Student: The target is a DUF4325 domain-containing protein from a Chloroflexota bacterium.

Target sequence: MDIALQAEPLYKDGSRSAGAQFAARLMAYLSESPDNRVVIDFSGVRTLGTGFADEAFGRLFLRLGAATFLSQLTFSNATRTVAASIDRAITMRVDSGASPEQFNNKVDS

Starting binder: MSAAYSMILKIKFGYENNEIEDYDKTIRQLKGLIEFFRYRDPALAQYAKDLLAKVRAQKAAAQ

The two are predicted to dock like this:
């Protein structure tokens, strides 16, 4: 599956909710088979809204898992700015989900 | 932990777009990532092993 992101209605919307809907579409397709591949073409895309990137890629990374995300998605023609937005969205979600708090003070309940 | 995910993502991007500048450094980084994820995320460690093989092949083709 090839996606020209600049032409996508959800990208044109650019809201956080649109990012979540975009992620749901990818999740549905990528979860059907480990052989499914998506190439997202970022040609003409200068920026990603923070909320859109967080939902479309950050949360998707957690839901798919790193190995599936990295092996089944390709990002083509991304500028340094866009690549940094994707990286930030992923690292922020990983940091939030992998809280560095008290691993040594565990209490079974 | 996020630094390791960021590093493997950047290597993936560089490989896919033919933007790797220092293959030997990238290979060393991938070896470190394989060990880091070995017990933390075995599926991701396997991805890094597969990417290492691809990077080595790309290095050989570039010579």
């Amino acid at each position: 599956m090839d996606i020209a992101l600049q032409a996508e209605p959800l990208y044109k919307d650019g809201s956080r909710s649109a990012g979540a809907q975009f992620a749901a579409r990818l999740m549905a397709y990528l979860s059907e088979s480990p052989d499914n591949r998506v190439v997202i073409d970022f040609s003409g895309v200068r920026t990603l809204g923070t909320g859109f990137a967080d939902e479309a890629f950050g949360r998707l990374f957690l839901r798919l898992g790193a190995a599936t995300f990295l092996s089944q998605l390709t990002f083509s023609n991304a500028t340094r700015t866009v690549a940094a937005s994707i990286d930030r969205a992923i690292t922020m979600r990983v940091d939030s989900g992998a809280s560095p708090e008290q691993f040594n003070n565990k209490v079974d309940s | 932990m996020s630094a390791a995910y960021s590093m493997i993502l950047k290597i993936k991007f560089g490989y896919e777009n033919n933007e790797i500048e220092d293959y030997d450094k990238t290979i060393r980084q991938l070896k470190g990532l394989i060990e880091f994820f070995r017990y933390r995320d075995p599926a991701l460690a396997q991805y890094a092993k597969d990417l290492l093989a691809k990077v080595r092949a790309q290095k050989a083709a570039a010579q």

Tutor: Every structure and binding outcome here comes from computation, not measurement.

Student: Does S6→K + A43→W loosen the binder's hold on the target?

Tutor: Yes, the predicted hold is far weaker, with no reliable placement of the binder. Its S6 hydrogen-bonds to target D87, and its A43 grazes target A67. Either larger replacement might crowd the interface, but their effects can't be separated. The starting design remains the current lead.

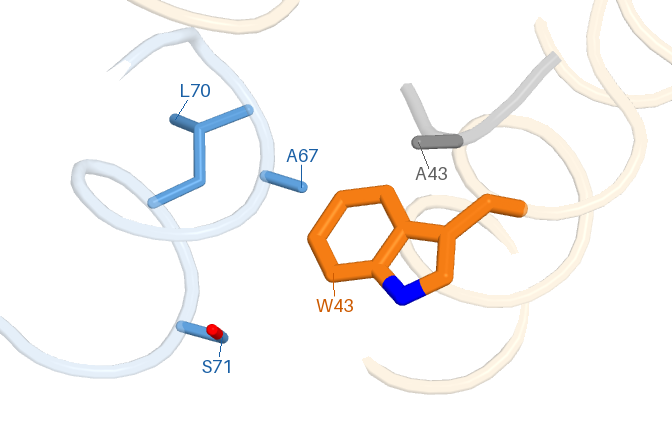
A43→W beside target A67, L70 and S71, with the old side chain gray, the new one orange and target residues blue. These views use one predicted model apiece and draw its polar contacts as dashes; a bond that most other predictions lack is treated as absent in the text.

Student: Does the K12→A variant bind more tightly than the current lead?

Tutor: No, less tightly in the prediction, so K12 stays. From the binder's first helix, this lysine lies against target L70 and hydrogen-bonds to the backbone of L70 and L73. Alanine only brushes L70, lacking both the reach and the amino group, which probably explains the loss.

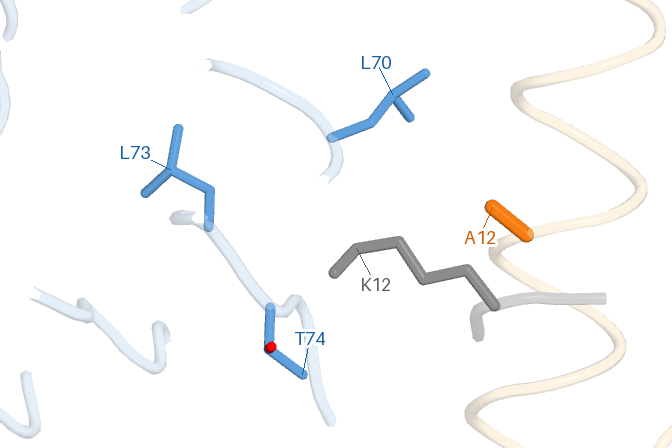
K12→A with target L70, L73 and T74.

Student: With S2→L, is binding any tighter?

Tutor: No, predicted binding is essentially unchanged, and the current lead stands. Binder S2 rests against target T91 and hydrogen-bonds to D95. Leucine gives up that bond but touches T91, V94 and D95, so the extra contact may compensate.

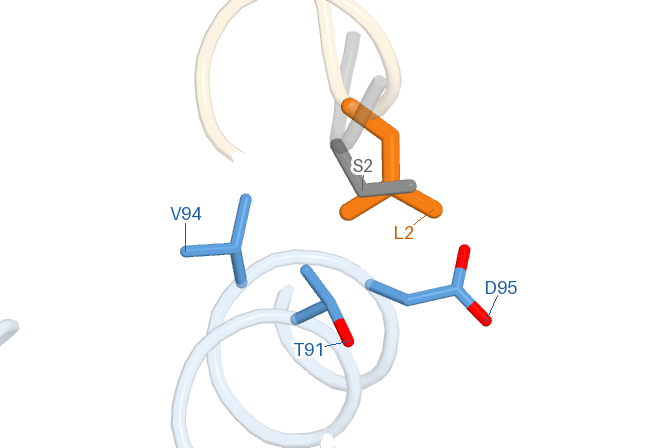
S2→L with target T91, V94 and D95.

Student: L9→E: keep or toss?

Tutor: Toss; predicted binding worsens greatly, and the binder finds no dependable position. Its L9, on the first helix, sits against target D87. Glutamate would put one negative charge beside another and remove a hydrophobic side chain, both plausible causes.

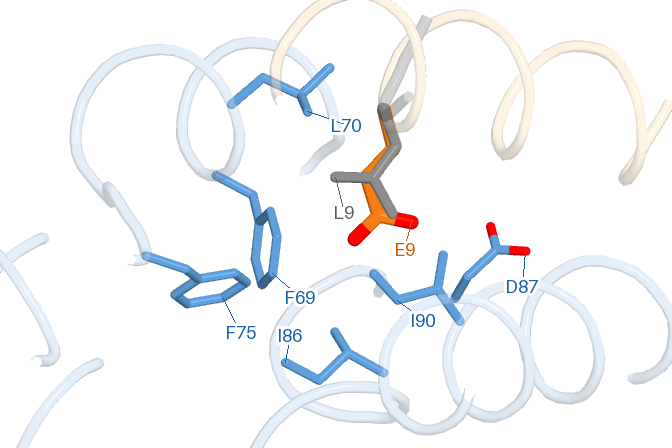
L9→E with target F69, L70, F75, I86, D87 and I90.

Student: Suppose we introduce M1→N. Is binding predicted to drop?

Tutor: No, it's predicted to rise, and this becomes the current lead. At the binder's N-terminus, methionine and asparagine both just skim target V94, so the contacts don't explain the gain.

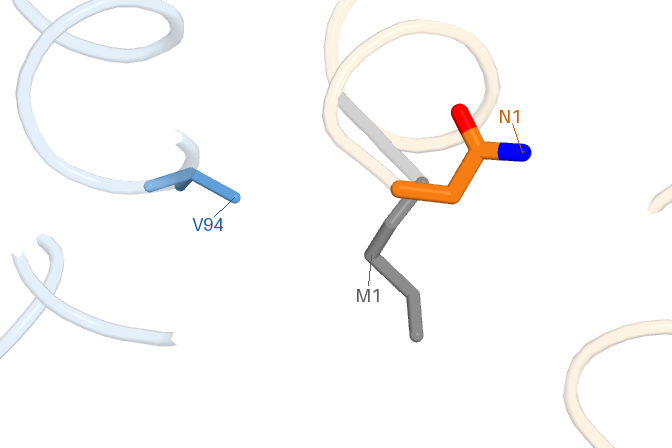
M1→N near target V94.

Student: Does S6→R + E16→L weaken the hold?

Tutor: Yes, the modelled hold is much weaker and the binder's placement is uncertain, so both changes are dropped. In the current lead, S6 hydrogen-bonds to target D87, while E16 lightly touches target L73, T74 and F75. As with lysine earlier, a positive charge might seem to suit D87, yet there may be no room for a long side chain. The change at 16 could also be responsible.

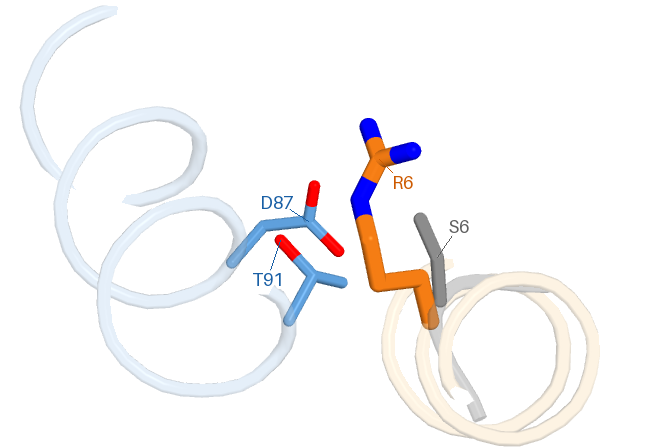
S6→R with target D87 and T91, the variant overlaid on the earlier design's pose.

Student: Does Q46→R + K59→H bind more tightly than the current lead?

Tutor: Yes, more tightly by prediction, and both changes carry forward. These positions on the binder's third helix make no lasting contact with the target before or after. The contacts offer no explanation, and neither change can be credited alone.

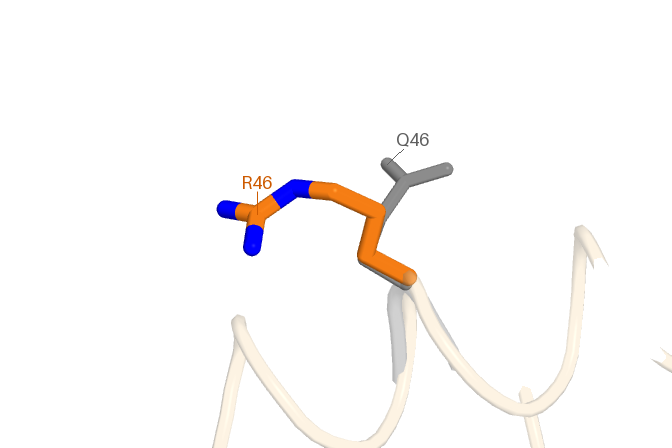
Q46→R, with no target residue close enough to be drawn.

Student: Is binding tighter with N17→Q?

Tutor: Yes, it's predicted to be tighter, giving a new current lead. Binder N17, late in the first helix, hydrogen-bonds to the backbone of target F75 and N77. Glutamine keeps those bonds, adds one to the backbone of A78, and lies against S76 and A78. Binder F13 also gains contact with A78. One extra methylene seems to let the same amide group reach further along the target's strand and loop.

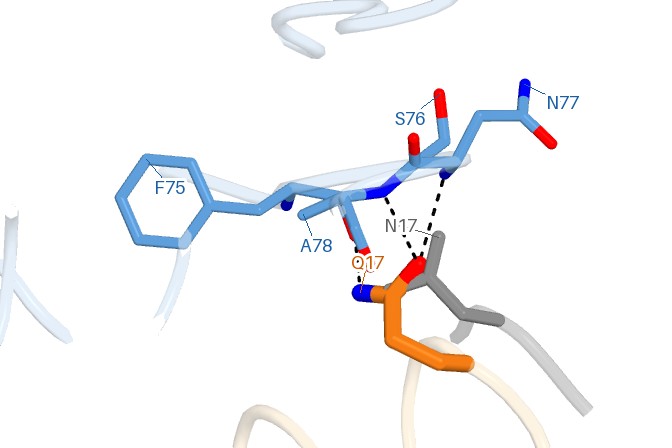
N17→Q with target F75, S76, N77 and A78.

Student: Keep or toss S2→H + F13→H?

Tutor: Toss; computed binding is far worse. Histidine at binder position 2 retains the contact with target T91 and the hydrogen bond to D95, though it loses V94. Binder F13 nestles among target F75, A78, A83 and I86, whereas histidine there only grazes F75 and A78. Binder K12, E16 and Q17 each lose an interaction too. I suspect the smaller, polar ring suits that hydrophobic patch poorly, but the pair doesn't isolate it.

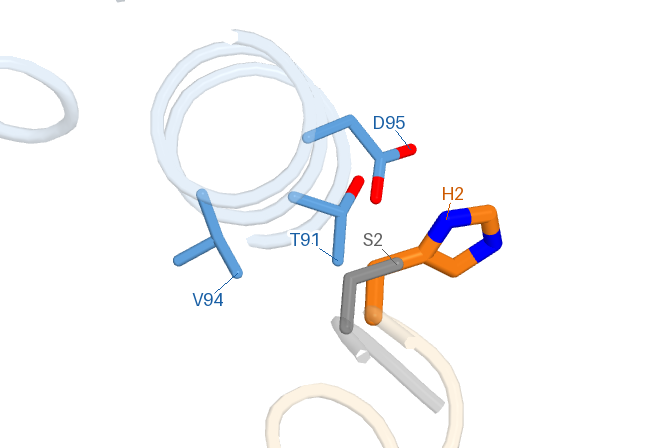
S2→H with target T91, V94 and D95.

Student: If we make K12→R, is binding predicted to drop?

Tutor: Yes, it's predicted to drop sharply, so lysine stays. Arginine still touches target L70 and bonds to the backbone of L70 and L73, but loses lysine's contact with F75. Binder E16 and Q17 lose their hydrogen bonds to the F75 backbone, and E16 comes away from T74. The bulkier tip may displace these neighbours. Taken with alanine, this suggests the site needs lysine's shape as well as its bonding.

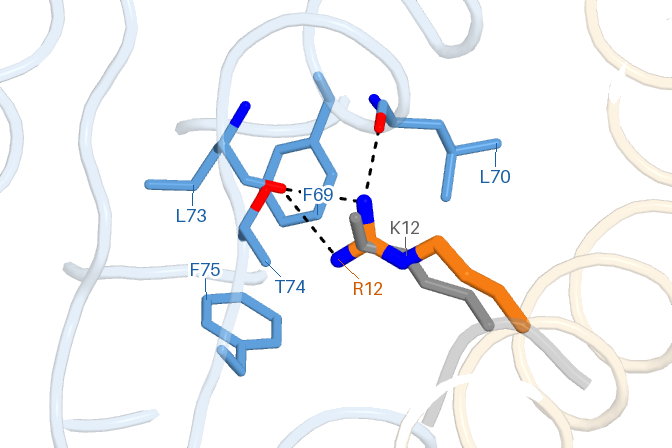
K12→R with target F69, L70, L73, T74 and F75.

Student: Does Q17→N + Y23→F reduce the hold?

Tutor: Yes, the predicted hold is reduced, and neither change is kept. Asparagine at binder position 17 still bonds to the backbone of target F75, N77 and A78, but no longer lies against S76 and A78. Binder F13 loses A78 as well. Position 23, on the binder's second helix, has no stable target contact either way. This fits the earlier preference for glutamine, although Y23→F may contribute.

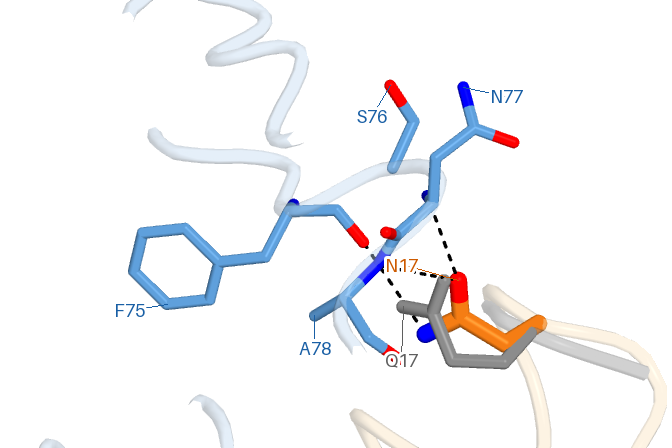
Q17→N with target F75, S76, N77 and A78.

Student: Does the L44→K variant bind more tightly than the current lead?

Tutor: No, far less tightly in the prediction, with no trustworthy bound arrangement, so L44 stays. This leucine on the binder's third helix covers target A66 and A67. Their methyl groups offer nothing to offset a charge, which probably makes lysine costly there.

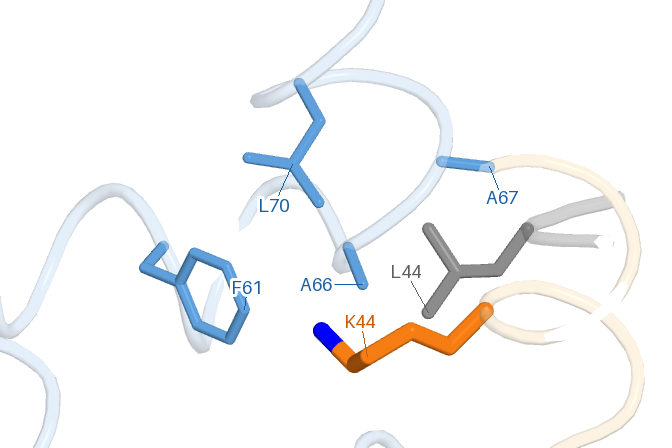
L44→K with target F61, A66, A67 and L70.

Student: Does E21→Y give tighter binding?

Tutor: No, modelled binding is about the same, and the current lead is retained. E21, in a binder loop, forms a salt bridge with target R80, while tyrosine makes no persistent target contact. The bridge apparently adds little, perhaps because water competes for both charges.

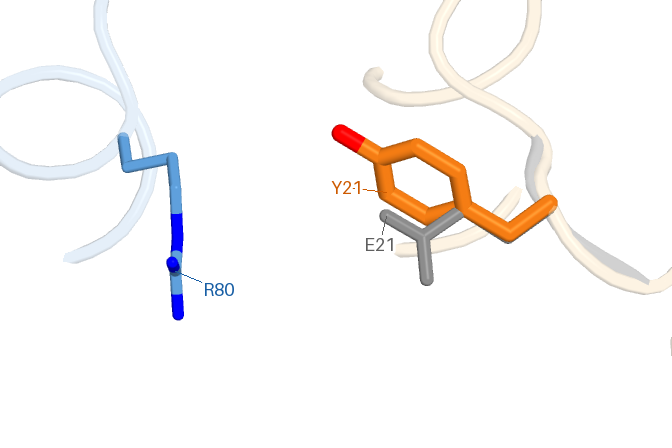
E21→Y near target R80.

Student: S2→A + S6→A: keep or toss?

Tutor: Toss; predicted binding falls steeply. The binder's serines hydrogen-bond to target D95 and D87, respectively. Without hydroxyls, A2 merely brushes V94 and D95, and A6 brushes D87 and T91. Further along, binder F13 loses target A78 and Q17 loses S76. Since leucine at 2 does without the D95 bond, S6 is the stronger suspect, but leucine also supplies bulk that alanine lacks, so both changes may matter.

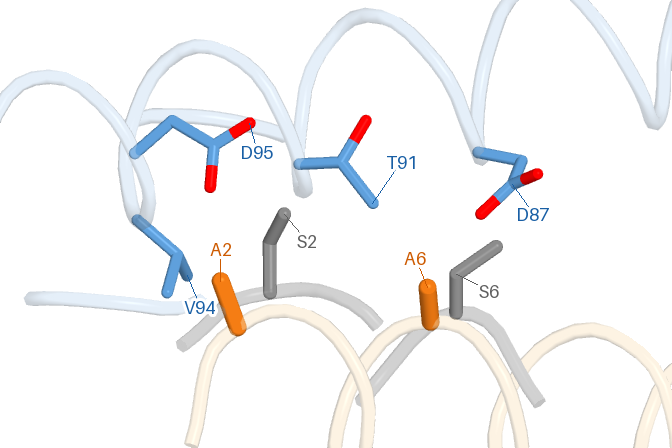
S2→A + S6→A with target D87, T91, V94 and D95.

Student: Assume E19→R + L33→F. Is binding predicted to drop?

Tutor: No, it's predicted to rise, and this variant becomes the current lead. In the binder's loop, E19 hardly reaches target R80. Arginine lies against R80 and hydrogen-bonds to the backbone of A78, which may outweigh bringing two positive charges together. Position 33, on the second helix, makes no sustained target contact with either side chain, and binder L9 loses contact with target D87. Arginine offers the visible explanation, but F33 could help from within the binder.

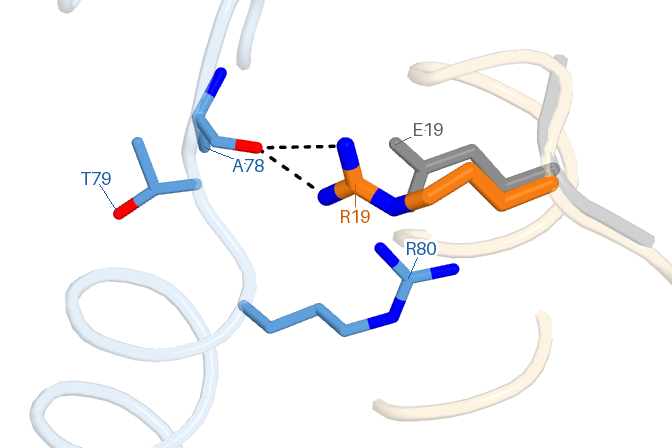
E19→R with target A78, T79 and R80.

Student: Does I8→F + F13→I lessen the hold?

Tutor: Yes, the computed hold is far weaker, so both are discarded. Binder position 8 touches target L70 with either residue. Isoleucine at 13 keeps target F75 and A83 but loses A78 and I86. Binder L9 shifts from target I90 to D87, L44 gains L70, K12 loses F75, and Q17 loses S76. A branched side chain may fill the patch less well than a flat ring, though F8 could also force this rearrangement.

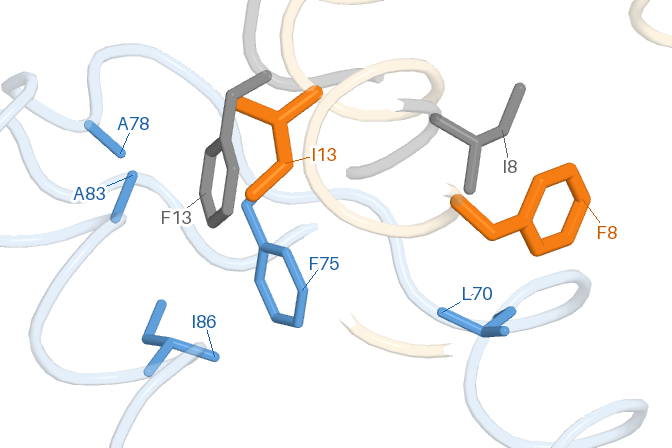
I8→F + F13→I with target L70, F75, A78, A83 and I86.

Student: Which design is best overall?

Tutor: The one carrying M1→N + N17→Q + E19→R + L33→F + Q46→R + K59→H. It is predicted to bind far better than the start, with a confidently modelled interface.

Its sequence: NSAAYSMILKIKFGYEQNRIEDYDKTIRQLKGFIEFFRYRDPALARYAKDLLAKVRAQHAAAQ

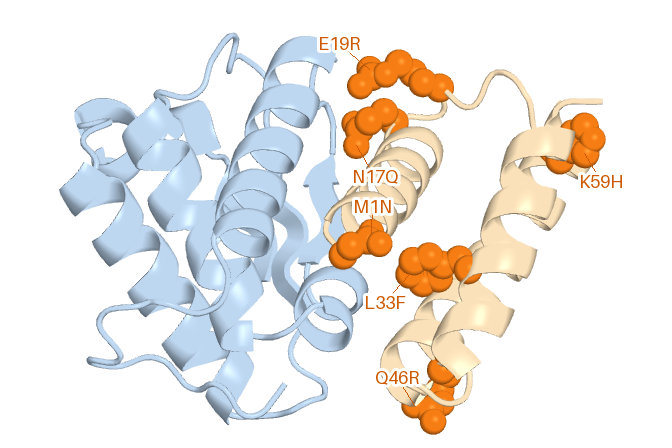
The whole final complex, with the target pale blue, the binder pale orange and side chains that differ from the start as orange spheres.

Student: What does this target want from a binder?

Tutor: The predictions favor a hydrophobic face carried mainly by the binder's first helix. Y5 meets target F61, A66 and V94; I8 and L9 meet L70, with L9 also reaching I90; and F13 covers F75, A78, A83 and I86. From the third helix, L44 covers target A66 and A67, and Y47 meets L70 and S71. Of these, only L9 and L44 are changed singly, and the predictions argue against glutamate at 9 and lysine at 44.

They also favor polar side chains that reach the target's backbone: lysine at 12 for L70 and L73, glutamine at 17 for F75, N77 and A78, and, less certainly, E16 for F75 and R19 for A78. Binder position 2 accepts serine or leucine, and the salt bridge from 21 looks dispensable.

Avoid alanine or arginine at 12 and the shorter asparagine at 17. The evidence at 6 and 13 comes only from paired changes, but it favors keeping the small serine bonded to target D87 and the phenylalanine ring on the hydrophobic patch.